Student: The target is the SCP2 domain-containing protein from Wenzhouxiangella marina.

Target sequence: MPSHFHPDKIRDINATVRYVITGQGVWNITVSGGRVIVDQSDRPADATITMSAEDFMGLQSGTLNPMTAFMAGRVAIQGDLDTVLRFQSVFGQ

Starting minibinder: SEAQEVKEIARRFIQRLKREGKTAEEVMRELERELERLIEEYERRGDERSKRVVRLLRKALFIVRRVEGARSPDDVMPVLMVLV

The predicted pose of the binder on its target:
Amino acid sequence: MPSHFHPDKIRDINATVRYVITGQGVWNITVSGGRVIVDQSDRPADATITMSAEDFMGLQSGTLNPMTAFMAGRVAIQGDLDTVLRFQSVFGQ
Amino acid sequence: SEAQEVKEIARRFIQRLKREGKTAEEVMRELERELERLIEEYERRGDERSKRVVRLLRKALFIVRRVEGARSPDDVMPVLMVLV
């Protein structure tokens, strides 16, 4: 089922995705034990997603659609793609 | 889209609290309450678009209730942007 939020599945995730916003900062988002933990440490993650500050600001303001940005290659993904897909399956992007 | 509408609502709310000097913890508490208020408001409308917005507001609320580790208001919006 596409685009569904599955909160009961959050307990199945134990992984960290690093978001690199070039020119603004780096945030690690860890989903573990049903919690969502944010930090900015420079540490290994299971996957890294990189985008520009401009694209990030466009996503925040609603002027850039997330799916459009991904399909245009404006979002880079490195590392364990299964981790990114598991985040997507719980949060239903 | 409805997702972008919810994110923009949250972004403006967080920016206002940041300008008021609120801590990350205060932002999280006030955002939780604002999301709860918005859910009630949109549920009263009852139309199909409002029902879709409510589902997204509940998703945001679920996430906000579980966020740990935010050290400033600037840590809050990235979580919503990438998970909502």

Tutor: All the structures and outcomes here are a model's predictions, unverified by measurement.

Student: I63, in the binder's third helix, rests against the target's F91. I need a binder at least as good as the starting one. Does I63L clear that bar?

Tutor: No, it is predicted to fall short. Leucine still meets F91, so the contacts leave this unexplained; isoleucine's branching may simply fit better.

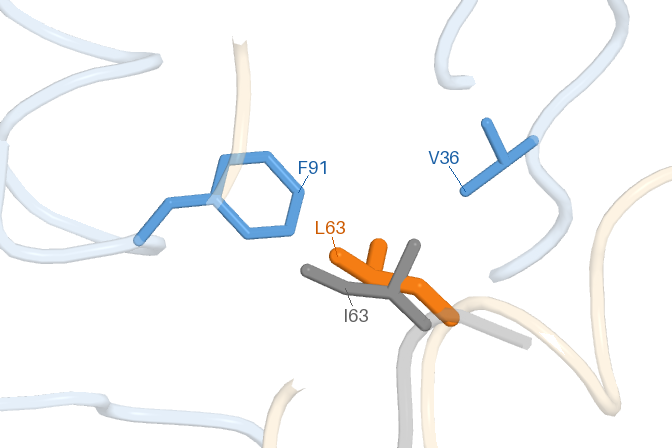
I63L beside the target's V36 and F91, with the old side chain gray, the new one orange and target residues blue. Each close-up shows one of several predicted models, with close polar atoms joined by dashes; a bond that most other predictions lack is treated as absent in the text.

Student: E8, in the binder's first helix, has no steady target contact. Does E8R change the hold?

Tutor: Not really; the predicted hold is as before. Arginine finds no lasting partner either, which probably explains why reversing the charge matters little.

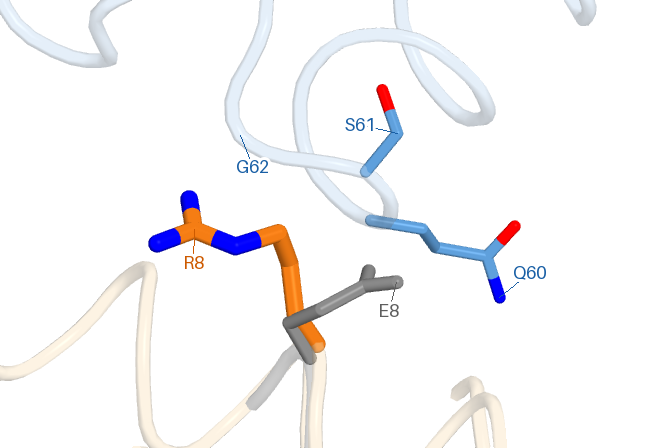
E8R with the target's Q60, S61 and G62.

Student: The binder's loop residue E68 lies against the target's R35, forms a salt bridge with it, and makes backbone hydrogen bonds to V36 and V38. What happens with E68D?

Tutor: Predicted binding gets weaker. Aspartate keeps the salt bridge and backbone bonds but no longer lies along R35, suggesting that length matters as well as charge.

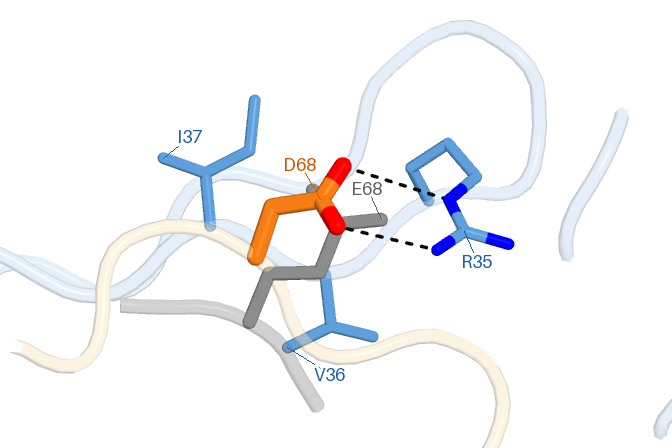
E68D with the target's R35, V36 and I37.

Student: A70, in the same loop, only grazes the target's V38. Does A70T at least match the starting design?

Tutor: No, it falls short in the model. Threonine makes no steady contact, and the binder's E68 loses its backbone bond to V38. The branched side chain may distort the loop.

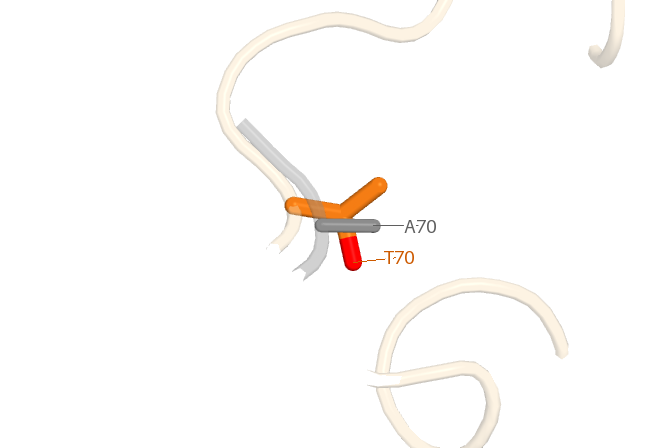
A70T, with the old binder laid onto the new pose and no target residue close enough to draw.

Student: D75, in the binder's fourth helix, hydrogen-bonds to the target's W27. Does D75Y hold on any differently?

Tutor: Yes, it is predicted to lose a great deal of hold. Tyrosine leans on the target's V38 and Q40 but gives up the W27 bond. A small hydrogen-bond acceptor seems to suit this spot better than a bulky ring.

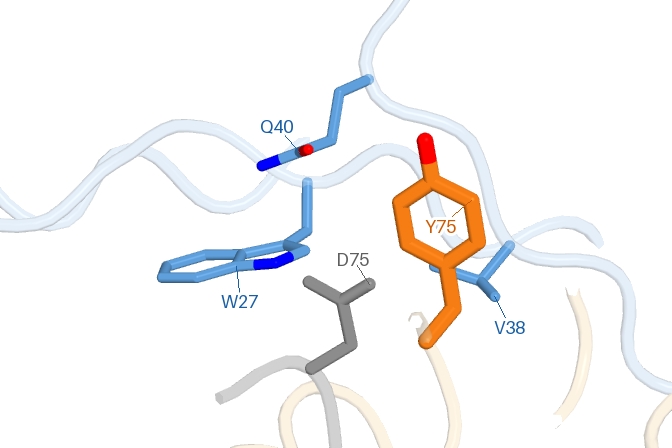
D75Y with the target's W27, V38 and Q40.

Student: K59, in the binder's third helix, touches the target's F5 and F91 and hydrogen-bonds to F91's backbone. What happens with K59L?

Tutor: Predicted binding is roughly unchanged. Leucine loses the hydrogen bond but touches both rings, so lysine's hydrocarbon stretch may be what counts. The starting design remains the best so far.

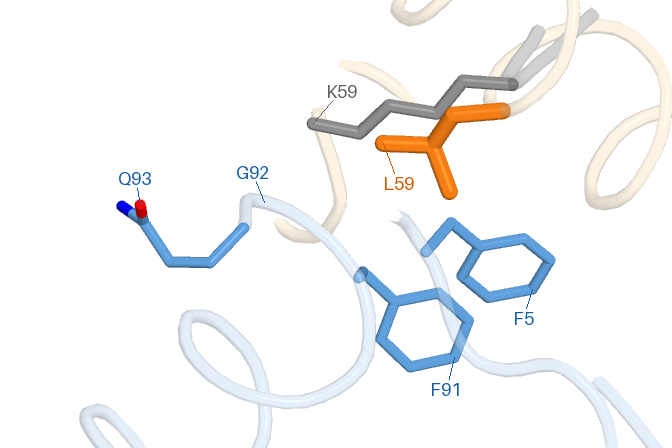
K59L with the target's F5, F91, G92 and Q93.

Student: The binder's F62, one turn along, sits against the target's F5, P7 and I10. Does F62W clear the bar?

Tutor: Yes, and the prediction has it surpassing the starting design. Tryptophan keeps F5 and I10 and trades P7 for F91, though the binder's R66 loses a backbone bond to the target's V36. The larger ring plausibly fills this hydrophobic patch better. F62W is carried forward.

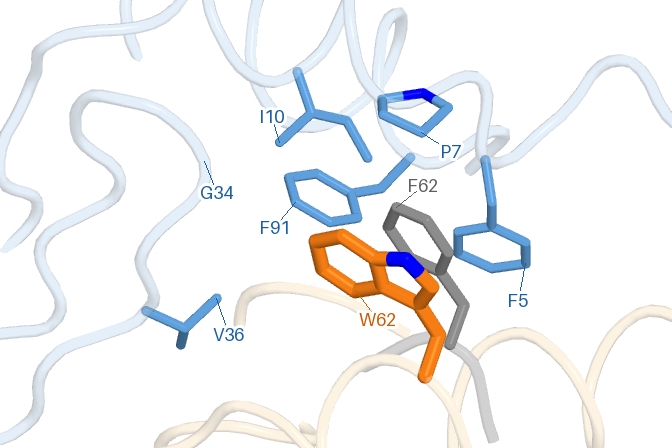
F62W with the target's F5, P7, I10, G34, V36 and F91.

Student: The binder's K59 still has its two ring contacts and its hydrogen bond. If we swap in K59I, does the hold differ?

Tutor: Not really, according to the model. Like leucine, isoleucine touches the target's F5 and F91 without the bond, so an aliphatic side chain appears sufficient.

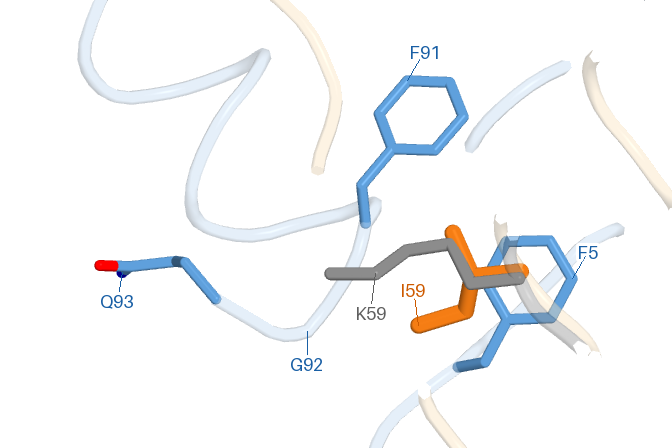
K59I with the target's F5, F91, G92 and Q93.

Student: V67, in the binder's loop, now just brushes the target's V36 and V38. What happens with V67L?

Tutor: Little, in the prediction. Leucine settles against both valines, but the binder's first helix loses contacts, perhaps cancelling the gain. We keep V67.

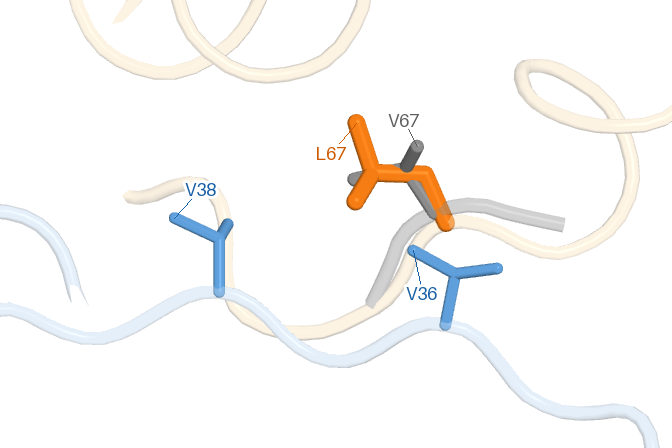
V67L with the target's V36 and V38.

Student: Back to the binder's K59, against the target's F5 and F91. Is K59F at least as good as the best design so far?

Tutor: No, it is expected to fall short. Phenylalanine touches the same two rings. The missing hydrogen bond is an unlikely explanation, since leucine and isoleucine lack it too; a rigid ring may fit less comfortably.

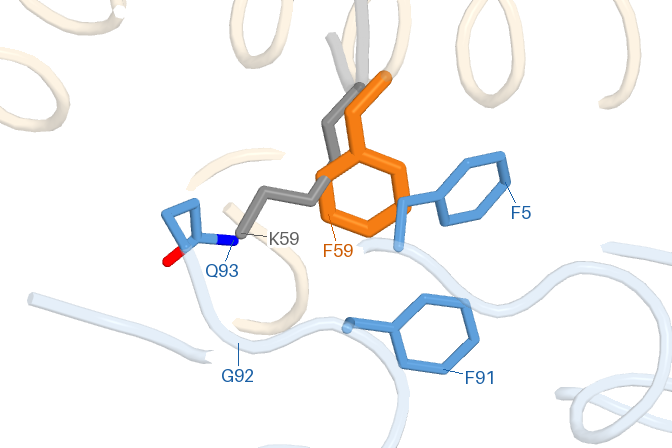
K59F with the target's F5, F91, G92 and Q93.

Student: The binder's E68 still has its backbone bonds and its salt bridge to the target's R35. Does E68H alter the hold?

Tutor: Yes, the modelled hold weakens. Histidine keeps the backbone bonds and lies against R35, but forms no salt bridge. Taken with aspartate, this suggests the position needs both charge and reach.

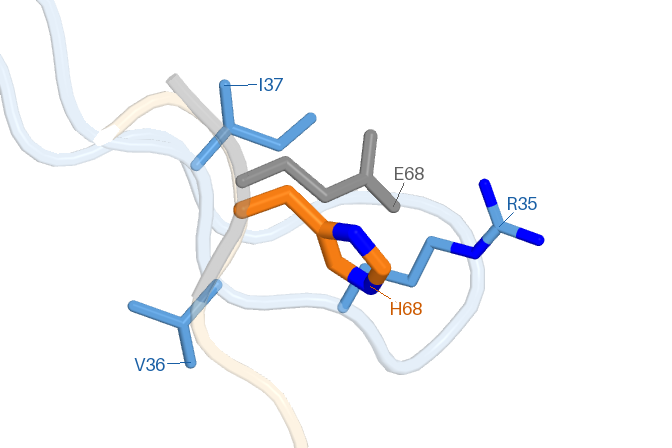
E68H with the target's R35, V36 and I37.

Student: L80, in the binder's fourth helix, has no steady target contact. What happens with L80M?

Tutor: Predicted binding improves, so L80M joins F62W in the best design so far. Methionine makes no steady contact either. Elsewhere, the binder's W62 gains the target's P7 and R66 regains its backbone bond, while the first helix loses some contacts. Any effect is presumably indirect, perhaps through the binder's own packing.

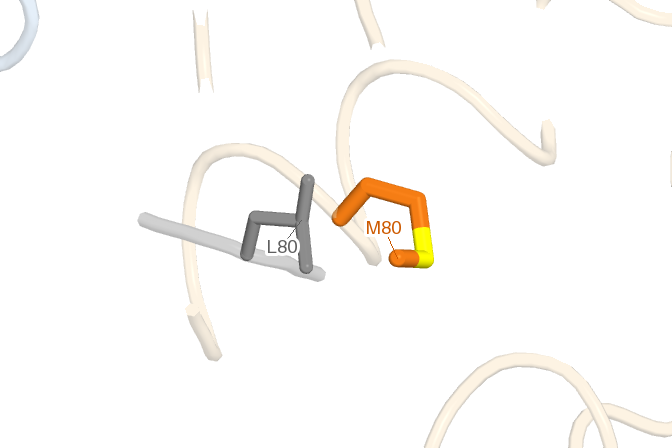
L80M, with no target residue close enough to draw.

Student: The binder's V67 still only skims the target's V36 and V38. Does V67N clear the bar?

Tutor: No, it is predicted to fall far short. The model cannot place this variant with confidence, so there are no contacts to interpret. Asparagine may be too polar here, or may change the loop's shape.

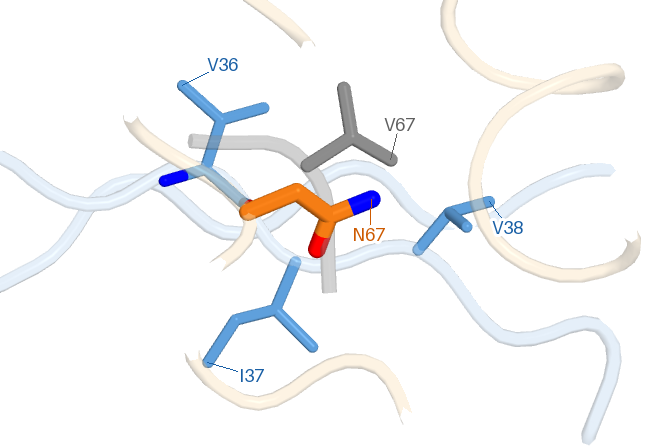
V67N with the target's V36, I37 and V38.

Student: K7, in the binder's first helix, makes only glancing contact with the target's Q60. Does K7T hold on differently?

Tutor: Yes, it loses much of its predicted hold. Threonine has no steady target contact. Losing so light a touch hardly explains that, though threonine is also less favorable in a helix.

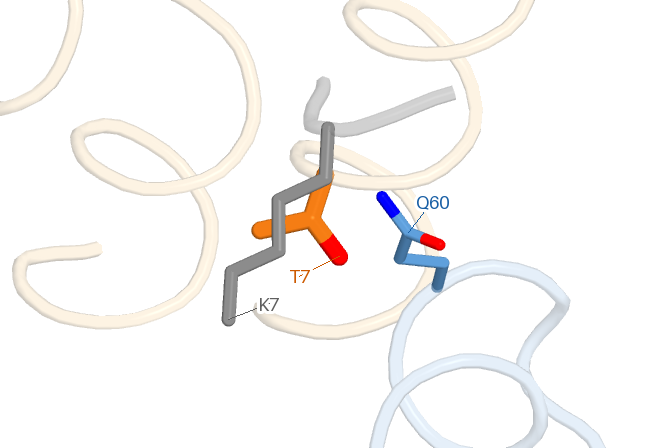
K7T with the target's Q60.

Student: What happens if the binder's V67, lightly touching those two target valines, gets the substitution V67T?

Tutor: Computed binding stays about the same, and we keep valine. Threonine rests against the target's V36. It is polar like asparagine, yet shares a branched, methyl-bearing shape with valine and leucine, which may be what this position needs.

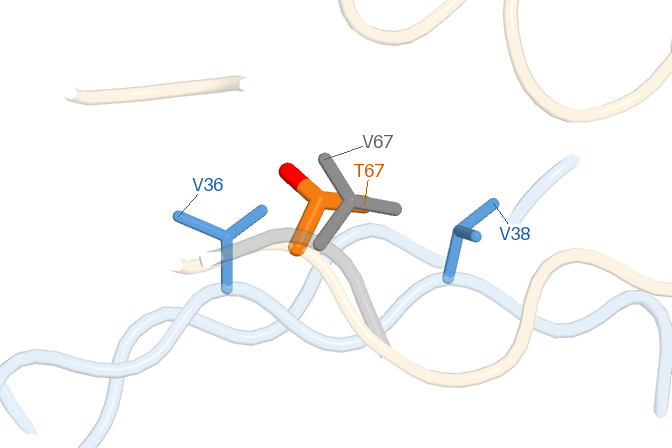
V67T with the target's V36 and V38.

Student: Take the binder's K7 again, just grazing the target's Q60. Does K7Y match the best design so far?

Tutor: No, it falls far short in the prediction. Tyrosine lies against Q60 and hydrogen-bonds to it, but the binder's M81 loses Q60, and its V82 loses the target's Y19 and I29. Since threonine also fares badly, lysine's charge or flexibility may matter more than its contacts reveal.

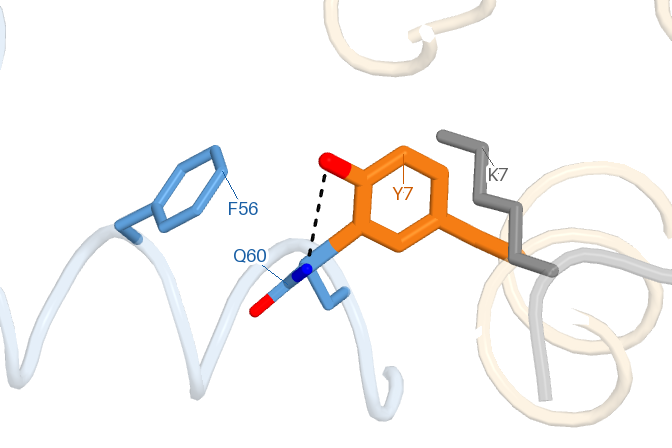
K7Y with the target's F56 and Q60.

Student: P78, in the binder's fourth helix, touches the target's W27. Does P78F change the hold?

Tutor: Yes, it is predicted to hold on better, and is carried forward. Phenylalanine keeps W27 and reaches the target's Y19, I21, I29 and F56. It probably fills a hydrophobic pocket that proline leaves largely empty.

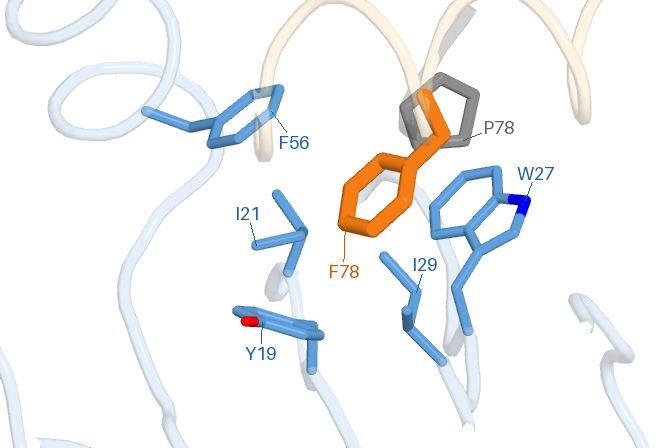
P78F with the target's Y19, I21, W27, I29 and F56.

Student: Which design is best overall?

Tutor: The one combining F62W, L80M and P78F. It is predicted to be far better than the start, with a confidently modelled interface.

Final sequence: SEAQEVKEIARRFIQRLKREGKTAEEVMRELERELERLIEEYERRGDERSKRVVRLLRKALWIVRRVEGARSPDDVMFVMMVLV

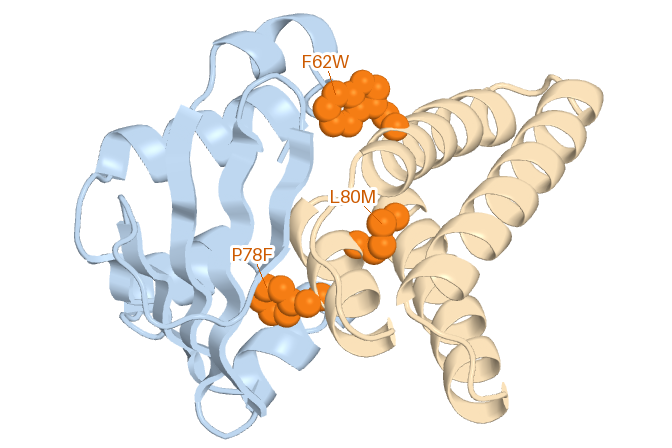
The whole final complex, with the target pale blue, the binder pale orange and the side chains that differ from the start as orange spheres.

Student: So what does this target want from a binder?

Tutor: The predictions favor large aromatics at two binder positions: tryptophan at 62, against the target's F5, P7 and I10, and phenylalanine at 78, among its Y19, I21, W27, I29 and F56. The binder's I63, V79, V82 and L83 extend that hydrophobic surface, and methionine is favored at 80 without steady target contact.

For polar contacts, they favor glutamate at binder position 68, pairing with the target's R35 while the loop's backbone bonds to V36 and V38. They also favor aspartate at 75, bonding to the target's W27 and Q40, and lysine at 7, which bonds to its Q60 in the final design. Binder position 59 tolerates lysine, leucine or isoleucine, and 67 tolerates valine, leucine or threonine.

They argue against rings at binder positions 7, 59, 68 and 75, threonine at 7 or 70, leucine at 63, asparagine at 67 and a shorter acid at 68. Extra bulk seems to pay where the target offers hydrophobic room, and new contacts alone do not ensure better predicted binding.